The starting design is a nanobody whose CDR1 loop rests against a helix of its target, a bacterial YgiT-type zinc finger domain-containing protein. Its CDR3 stretches from that helix across the neighbouring strands to a loop near the target's N-terminus, which CDR2 also touches.

Target: MKHCSIHGCPGEYFKQVINHLVTMSGKPVIIENVPAEVCQVCGDTLLDIETAEAIEGLLANPGQPVHTVPAYAMPEKAMAA

Starting nanobody: QVQLVESGGGLVQAGGSLRLSCAASGRTLLLLGRGWFRQAQGKEREFVATINTNSGSTYYTNSVKGRFTISRDDATNTVYLQMNSLKPEDTAIYYCAARYILTDGLSVDEDYYQYWGQGTQVTVSS

Structure prediction before any mutation:
């Protein structure tokens, strides 16, 4: 069991599979099924080297999406123009 | 695959200043955790400073607060350690280190850093 690496955090990391939201060419993209270690207290998220390299490779050459999701925007009046 | 290259070490008089640089190359898009550690002769390596290059958040060990400043240049993928008011006790080999992270965390624990530079010697004469 790994103690959290964040100064002052009493948490521990637990293995889980997460979805990671990232911006690609100005658009949001979800990378699903990312194995990570996540602190139960502060949410700090560790990647091993193999996983990080796979994500960077995917961002460089994403190929075909496995599926799509709807995206919605805040109304323009709520965003200062 | 990632390489970290330190520069800027040397000999300086007490009260002087040095600026260390750490350039990163390779797969660095998620390499957001960057830090400096140091090891004096006969001692264990100790944490000096860290920065999260996405958020800009920093953290320093107490003995260097107010004297050292960690910073970054995103265009060159380089992290700096500005060391002012140097003391003989700052004499050590300084190592830059980096880790992959998806969050804004700042780690002081060397066991969480995945890549390390070769080290650069800093010697502060009295």
């Amino acid at each position: 069991m790994k103690h959290c690496s964040i100064h002052g955090c009493p948490g521990e990391y637990f293995k889980q599979v997460i979805n990671h939201l990232v911006t690609m060419s100005g658009k949001p993209v979800i990378i699903e099924n990312v194995p990570a270690e996540v602190c139960q207290v502060c949410g700090d998220t560790l990647l091993d080297i193999e996983t990080a390299e796979a994500i960077e490779g995917l961002l460089a050459n994403p190929g075909q999406p496995v599926h799509t999701v709807p995206a919605y925007a805040m109304p323009e009046k709520a965003m200062a123009a | 695959q990632v390489q970290l290259v330190e520069s800027g070490g040397g000999l300086v008089q007490a009260g002087g200043s040095l600026r260390l640089s750490c350039a990163a190359s390779g797969r660095t898009l998620l390499l957001l955790g960057r830090g400096w550690f140091r090891q004096a002769q006969g001692k264990e390596r100790e944490f000096v400073a860290t920065i999260n290059t996405n958020s800009g958040s920093t953290y320093y060990t107490n003995s260097v607060k107010g004297r050292f400043t960690i910073s970054r240049d995103d265009a060159t993928n380089t992290v700096y350690l500005q060391m002012n008011s140097l003391k003989p006790e700052d004499t050590a080999i300084y190592y830059c280190a980096a880790r992959y992270i998806l969050t804004d965390g700042l780690s002081v624990d060397e066991d969480y850093y995945q890549y390390w530079g070769q080290g650069t010697q800093v010697t502060v004469s009295s």

Residues are numbered sequentially along each chain, without an antibody numbering scheme, and every mutation is in the nanobody. All structures and binding outcomes here come from a model's predictions, and none is measured in an assay.

What happens if Y115, a CDR3 residue lying against the target's I49, loses its hydroxyl through Y115F?

Prediction: Computed binding goes up, and this mutant becomes the current lead. F115 still lies against I49. A less polar ring may suit that hydrophobic neighbour, but the unchanged contact does not explain the gain.

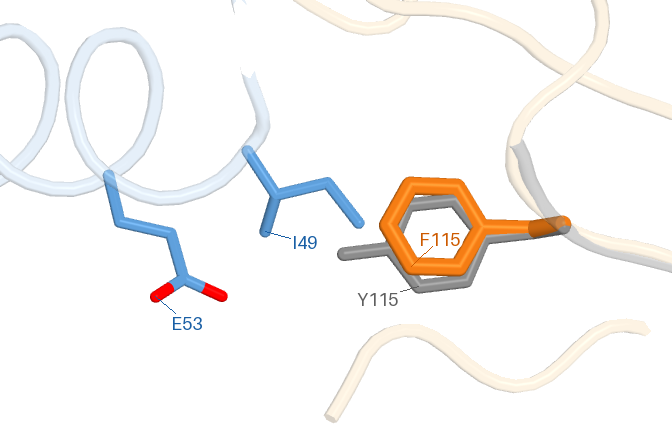
Y115F near the target's I49 and E53, with the old side chain in gray, the new one in orange and target residues in blue. Only one of the repeated predictions is pictured each time, with dashes for its possible hydrogen bonds; the text goes by what most predictions agree on, which may be fewer bonds.

In CDR1, L30 contacts the target's A52, I55 and E56, with a backbone hydrogen bond to E56. In CDR3, Y100 covers the target's I49 and A52. How do L30R and Y100L fare together?

Prediction: This mutant is a poorer predicted binder than the current lead. L100 keeps both partners and adds the target's L47, but R30 only grazes the target's L59. The nanobody's L29 also loses its hold on the helix, while its T28 and L31 gain contacts there. Arginine may disturb a largely hydrophobic fit, though either mutation could be responsible.

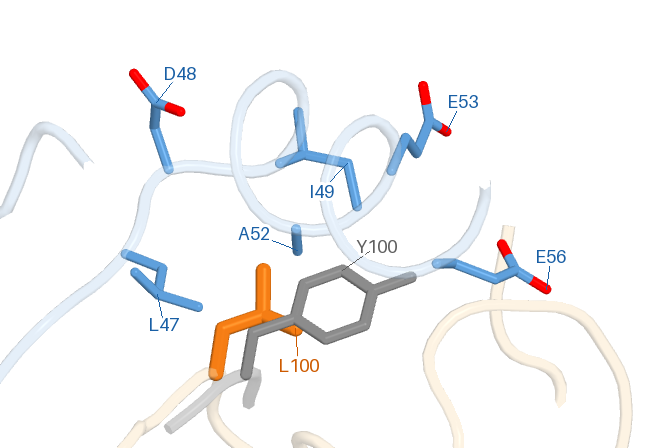
Y100L beside the target's L47, I49, A52 and E56.

What about Y100W with Q114Y? The first enlarges the ring over the target's I49 and A52. The second replaces a CDR3 glutamine that touches I49 and hydrogen-bonds to the backbone of the target's L47.

Prediction: Computed binding goes down sharply. The model cannot place this nanobody reliably, so there are no new contacts to read. Crowding around I49 is plausible, but the two mutations cannot be separated.

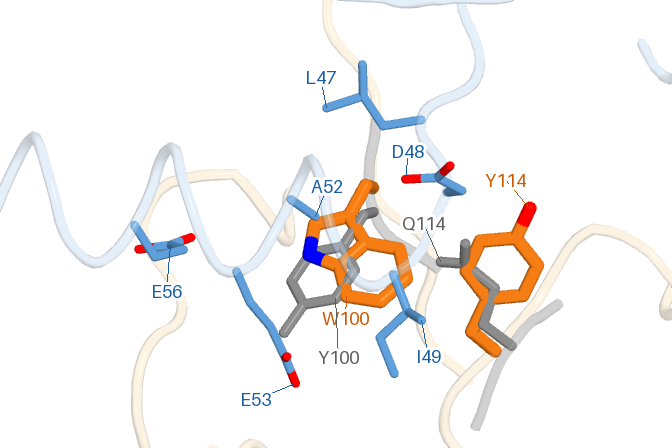
Y100W and Q114Y with the target's L47, I49 and A52.

S107 in CDR3 sits against the target's S5. What does the larger, nonpolar side chain of S107I do?

Prediction: Computed binding stays about level, and the current lead stands. I107 still meets S5. Elsewhere, the nanobody's R99 gains contact with the target's L46, and its T103 loses a hydrogen bond to the target's T45 backbone. A small polar partner probably offers isoleucine little to bury.

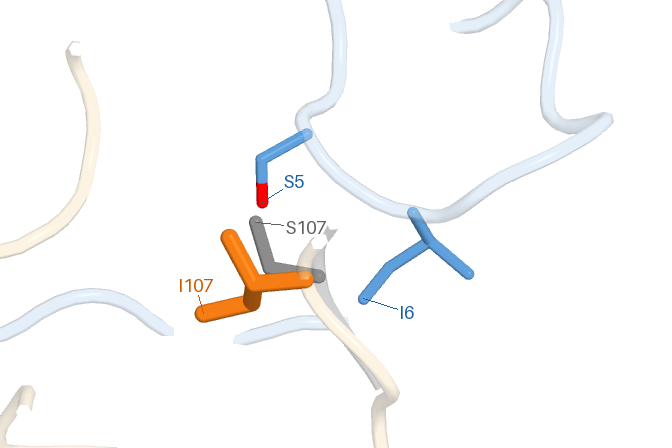
S107I next to the target's S5 and I6.

Suppose Y100P alone replaces the tyrosine over the target's I49 and A52. What follows?

Prediction: The mutant is far less likely to bind, by the model, and no dependable arrangement of the complex emerges. Proline removes the aromatic surface and restricts the backbone, and either could unsettle CDR3.

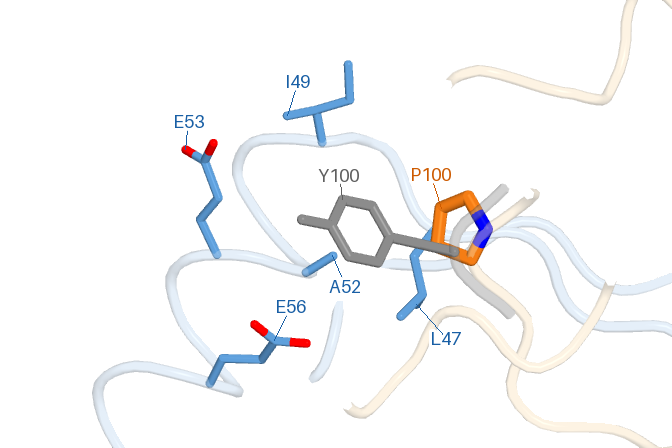
Y100P with the target's L47, I49 and A52.

L102 in CDR3 nestles among the target's H20, T45 and L47. How does a negative charge, L102E, fare there?

Prediction: The predicted effect is strongly negative. E102 keeps those neighbours, reaches the target's I18, hydrogen-bonds to H20 and pairs backbones with T45, while the nanobody's L30 loses hold of the target's E56. The new bonds probably cannot repay the cost of stripping water from a carboxylate in a partly hydrophobic site.

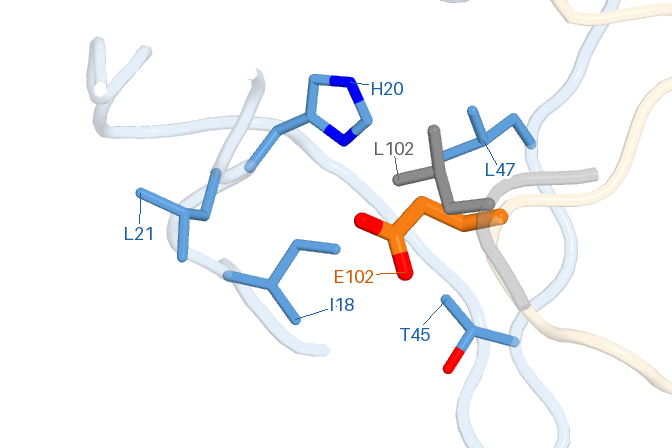
L102E among the target's I18, H20, T45 and L47.

In CDR3, R99 forms a salt bridge with the target's D44, and V108 touches the target's H7. What do R99Q and V108T do as a pair?

Prediction: The result is a better predicted binder, and both mutations join Y115F in the current lead. Q99 merely brushes the target's L46, and T108 its S5 and H7. Elsewhere, the nanobody's R27 meets the target's E56, and its L102 gains a backbone hydrogen bond with the target's T45. The loops may settle better, but neither mutation can be credited alone.

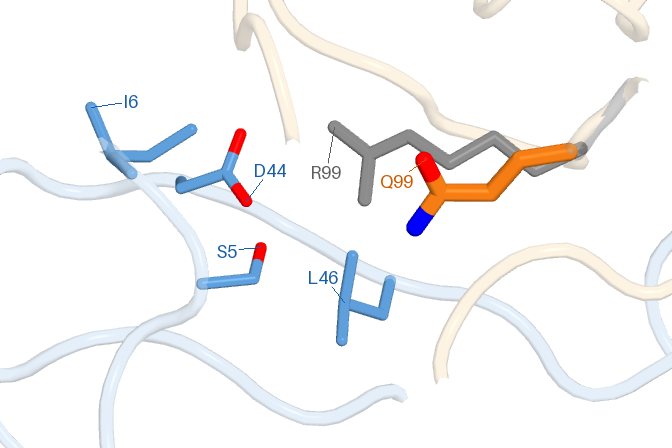
R99Q near the target's S5, D44 and L46.

Y112 in CDR3 lies against the target's S5, Y13 and L46 and hydrogen-bonds to the backbone of its H3. What comes of the smaller ring in Y112H?

Prediction: By the model, binding becomes much less likely. H112 keeps the side-chain neighbours but hydrogen-bonds to S5 instead of H3, and the nanobody's R27 leaves the target's E56. Tyrosine's length probably lets it reach H3 while covering nonpolar surface.

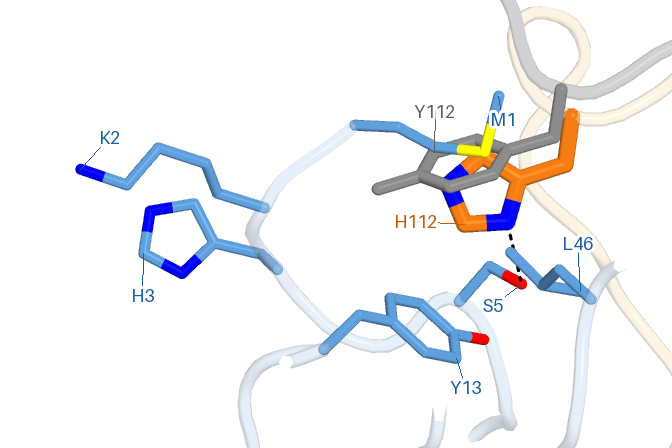
Y112H beside the target's H3, S5, Y13 and L46.

And the same exchange at the tyrosine covering the target's I49 and A52, Y100H?

Prediction: Computed binding drops steeply. H100 retains A52 but loses I49, which suggests that a smaller, more polar ring covers this hydrophobic patch poorly.

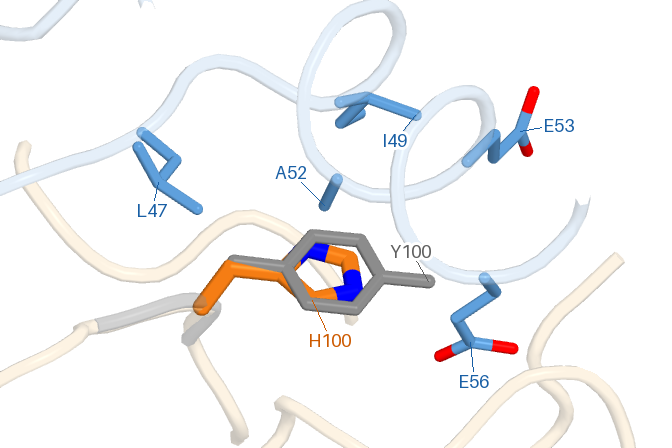
Y100H facing the target's I49 and A52.

I101 in CDR3 makes only glancing contact with the target's T45 and L46. What changes with I101Y?

Prediction: The predicted effect is roughly neutral, so the current lead stays. Y101 skims the target's S5, I6, D44 and T45, apparently finding no snug fit. The nanobody's R27 and T28 lose their contacts with the target's E56, and its L102 loses the backbone bond to T45.

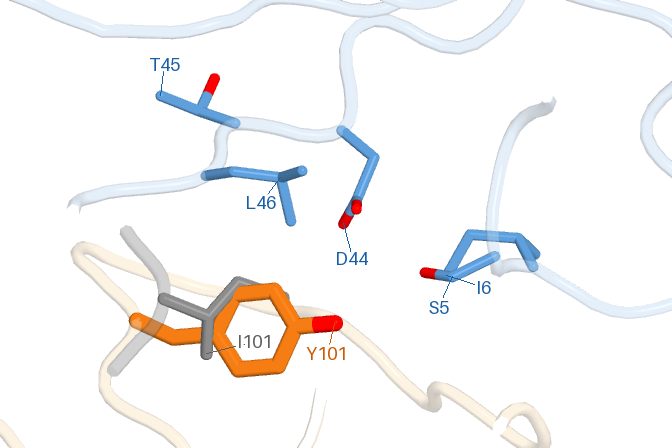
I101Y near the target's S5, I6, D44 and T45.

Now take I101L with Y112D. The isoleucine grazes the target's T45 and L46, while the tyrosine bonds to its H3 backbone and contacts S5, Y13 and L46. Which way does the pair go?

Prediction: Computed binding goes down. L101 hardly reaches T45. D112 forms a salt bridge with the target's K2, hydrogen-bonds to S5 and keeps L46, but gives up H3 and Y13. The contacts lost elsewhere with I101Y disappear here too. Given Y112H, losing the tyrosine is the likelier cause, though this pair does not isolate it.

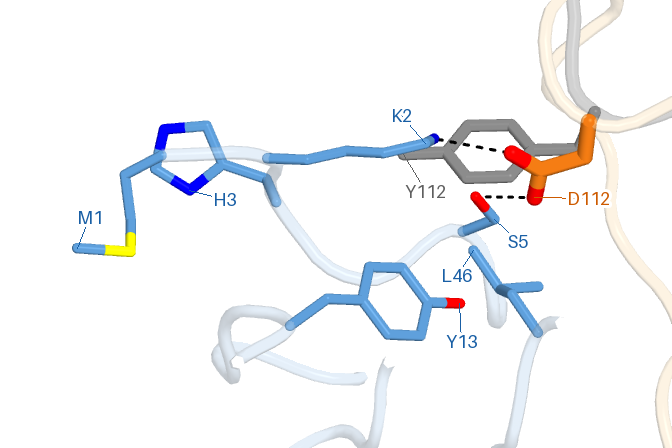
Y112D with the target's K2, H3, S5, Y13 and L46.

L102 contacts the target's H20, T45 and L47, and its backbone bonds to that of T45. What does shortening it with L102V do?

Prediction: The mutant is less likely to bind, by the model. V102 keeps all the same partners, so the contacts alone give no explanation. Valine may fill the site less completely, and together with L102E this suggests that leucine's size and nonpolar character both matter.

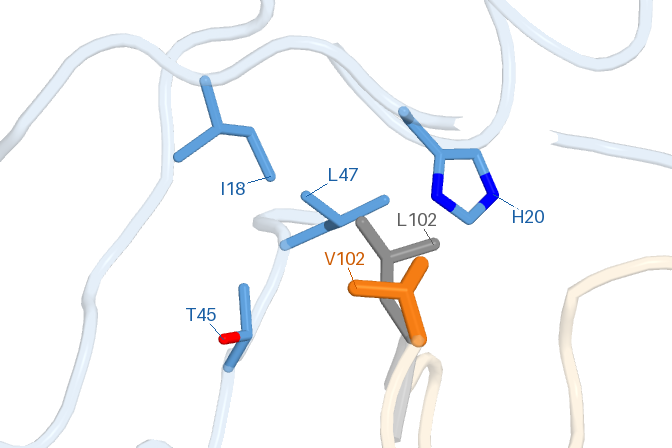
L102V among the target's H20, T45 and L47.

What if I101R puts a positive charge in place of the isoleucine that lightly touches the target's T45 and L46?

Prediction: The predicted effect is positive, and I101R is carried into the current lead. R101 forms a salt bridge with the target's D44, the former partner of the nanobody's R99. This charge pairing probably explains the gain, which comes despite the same losses at the target's E56 and T45 seen with I101Y.

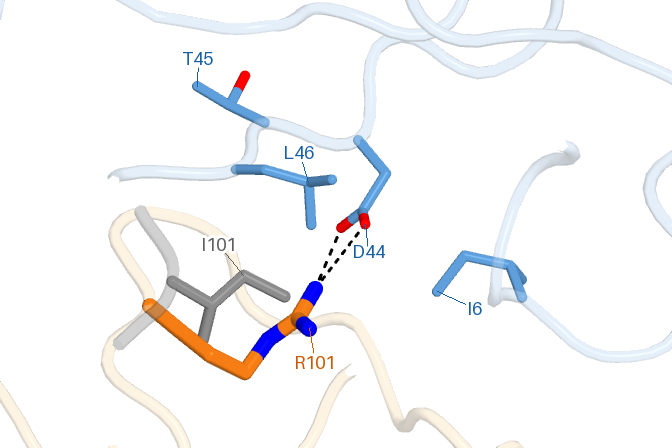
I101R beside the target's D44, T45 and L46.

L29 in CDR1 rests on the target's E56 and L59, with a backbone hydrogen bond to E56. How does its isomer fare in L29I?

Prediction: Computed binding hardly moves, and the current lead is kept. I29 loses L59 but preserves both interactions with E56. The backbone bond, which either residue can supply, may matter more than reaching L59.

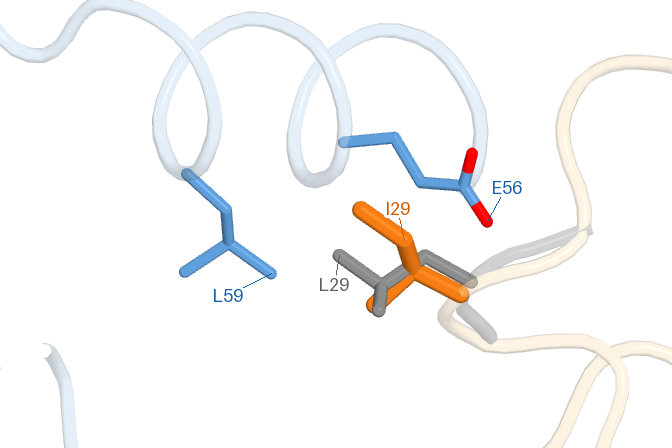
L29I against the target's E56 and L59.

Q99 only brushes the target's L46. What happens with the less polar Q99M?

Prediction: This is about as good a predicted binder as the current lead, which stays. M99 is just as marginal against L46, and the nanobody's T103 loses its hydrogen bond to the target's D44. Neither side chain at position 99 seems to contribute much directly.

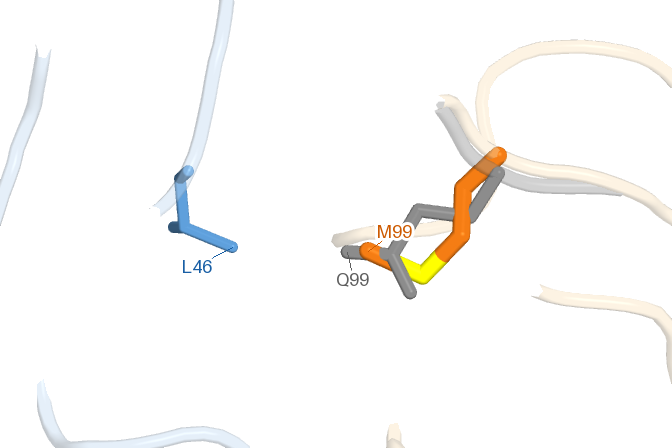
Q99M near the target's L46.

F115 lies against the target's I49. What does restoring the hydroxyl with F115Y do in this background?

Prediction: The model finds binding about equally likely, so F115 stays. Y115 keeps I49, while small gains and losses occur elsewhere in CDR1 and CDR3. The earlier advantage of phenylalanine may therefore depend on the surrounding sequence.

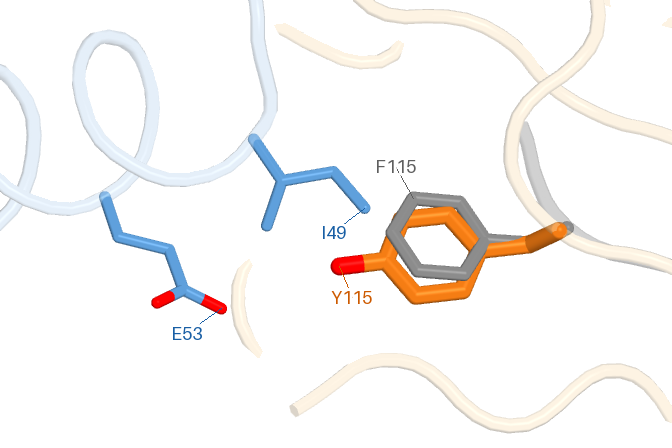
F115Y near the target's I49 and E53.

The best design overall carries R99Q, I101R, V108T and Y115F. It is a far better predicted binder than the start, although the model is only moderately confident of its interface.

Final nanobody: QVQLVESGGGLVQAGGSLRLSCAASGRTLLLLGRGWFRQAQGKEREFVATINTNSGSTYYTNSVKGRFTISRDDATNTVYLQMNSLKPEDTAIYYCAAQYRLTDGLSTDEDYYQFWGQGTQVTVSS

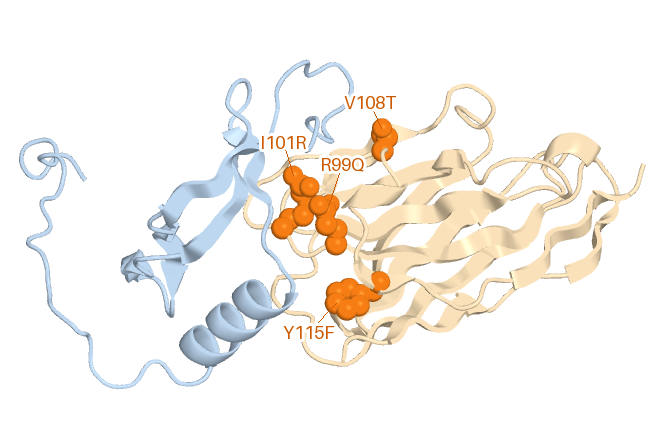
The whole final complex, with the target in pale blue, the nanobody in pale orange and the side chains that differ from the start as orange spheres.

What, then, does this target want? The predictions favor keeping three CDR3 residues: Y100 over the target's I49 and A52, L102 against its H20 and L47, and Y112 spanning its Y13, L46 and H3 backbone. They also favor arginine at nanobody position 101, paired with the target's D44. Around the helix, the best design uses hydrophobic residues at 29 and 30 with backbone bonds to the target's E56, an aromatic ring at 115 against I49, and Q114 bonded to the L47 backbone, though positions 30 and 114 are never tested alone.

Nanobody positions 29, 99 and 107 tolerate the single substitutions tried. The predictions argue against proline or histidine at 100, glutamate or valine at 102, and histidine at 112. On this surface, an added hydrogen bond or salt bridge is not expected to make up for losing a well-fitted leucine or tyrosine.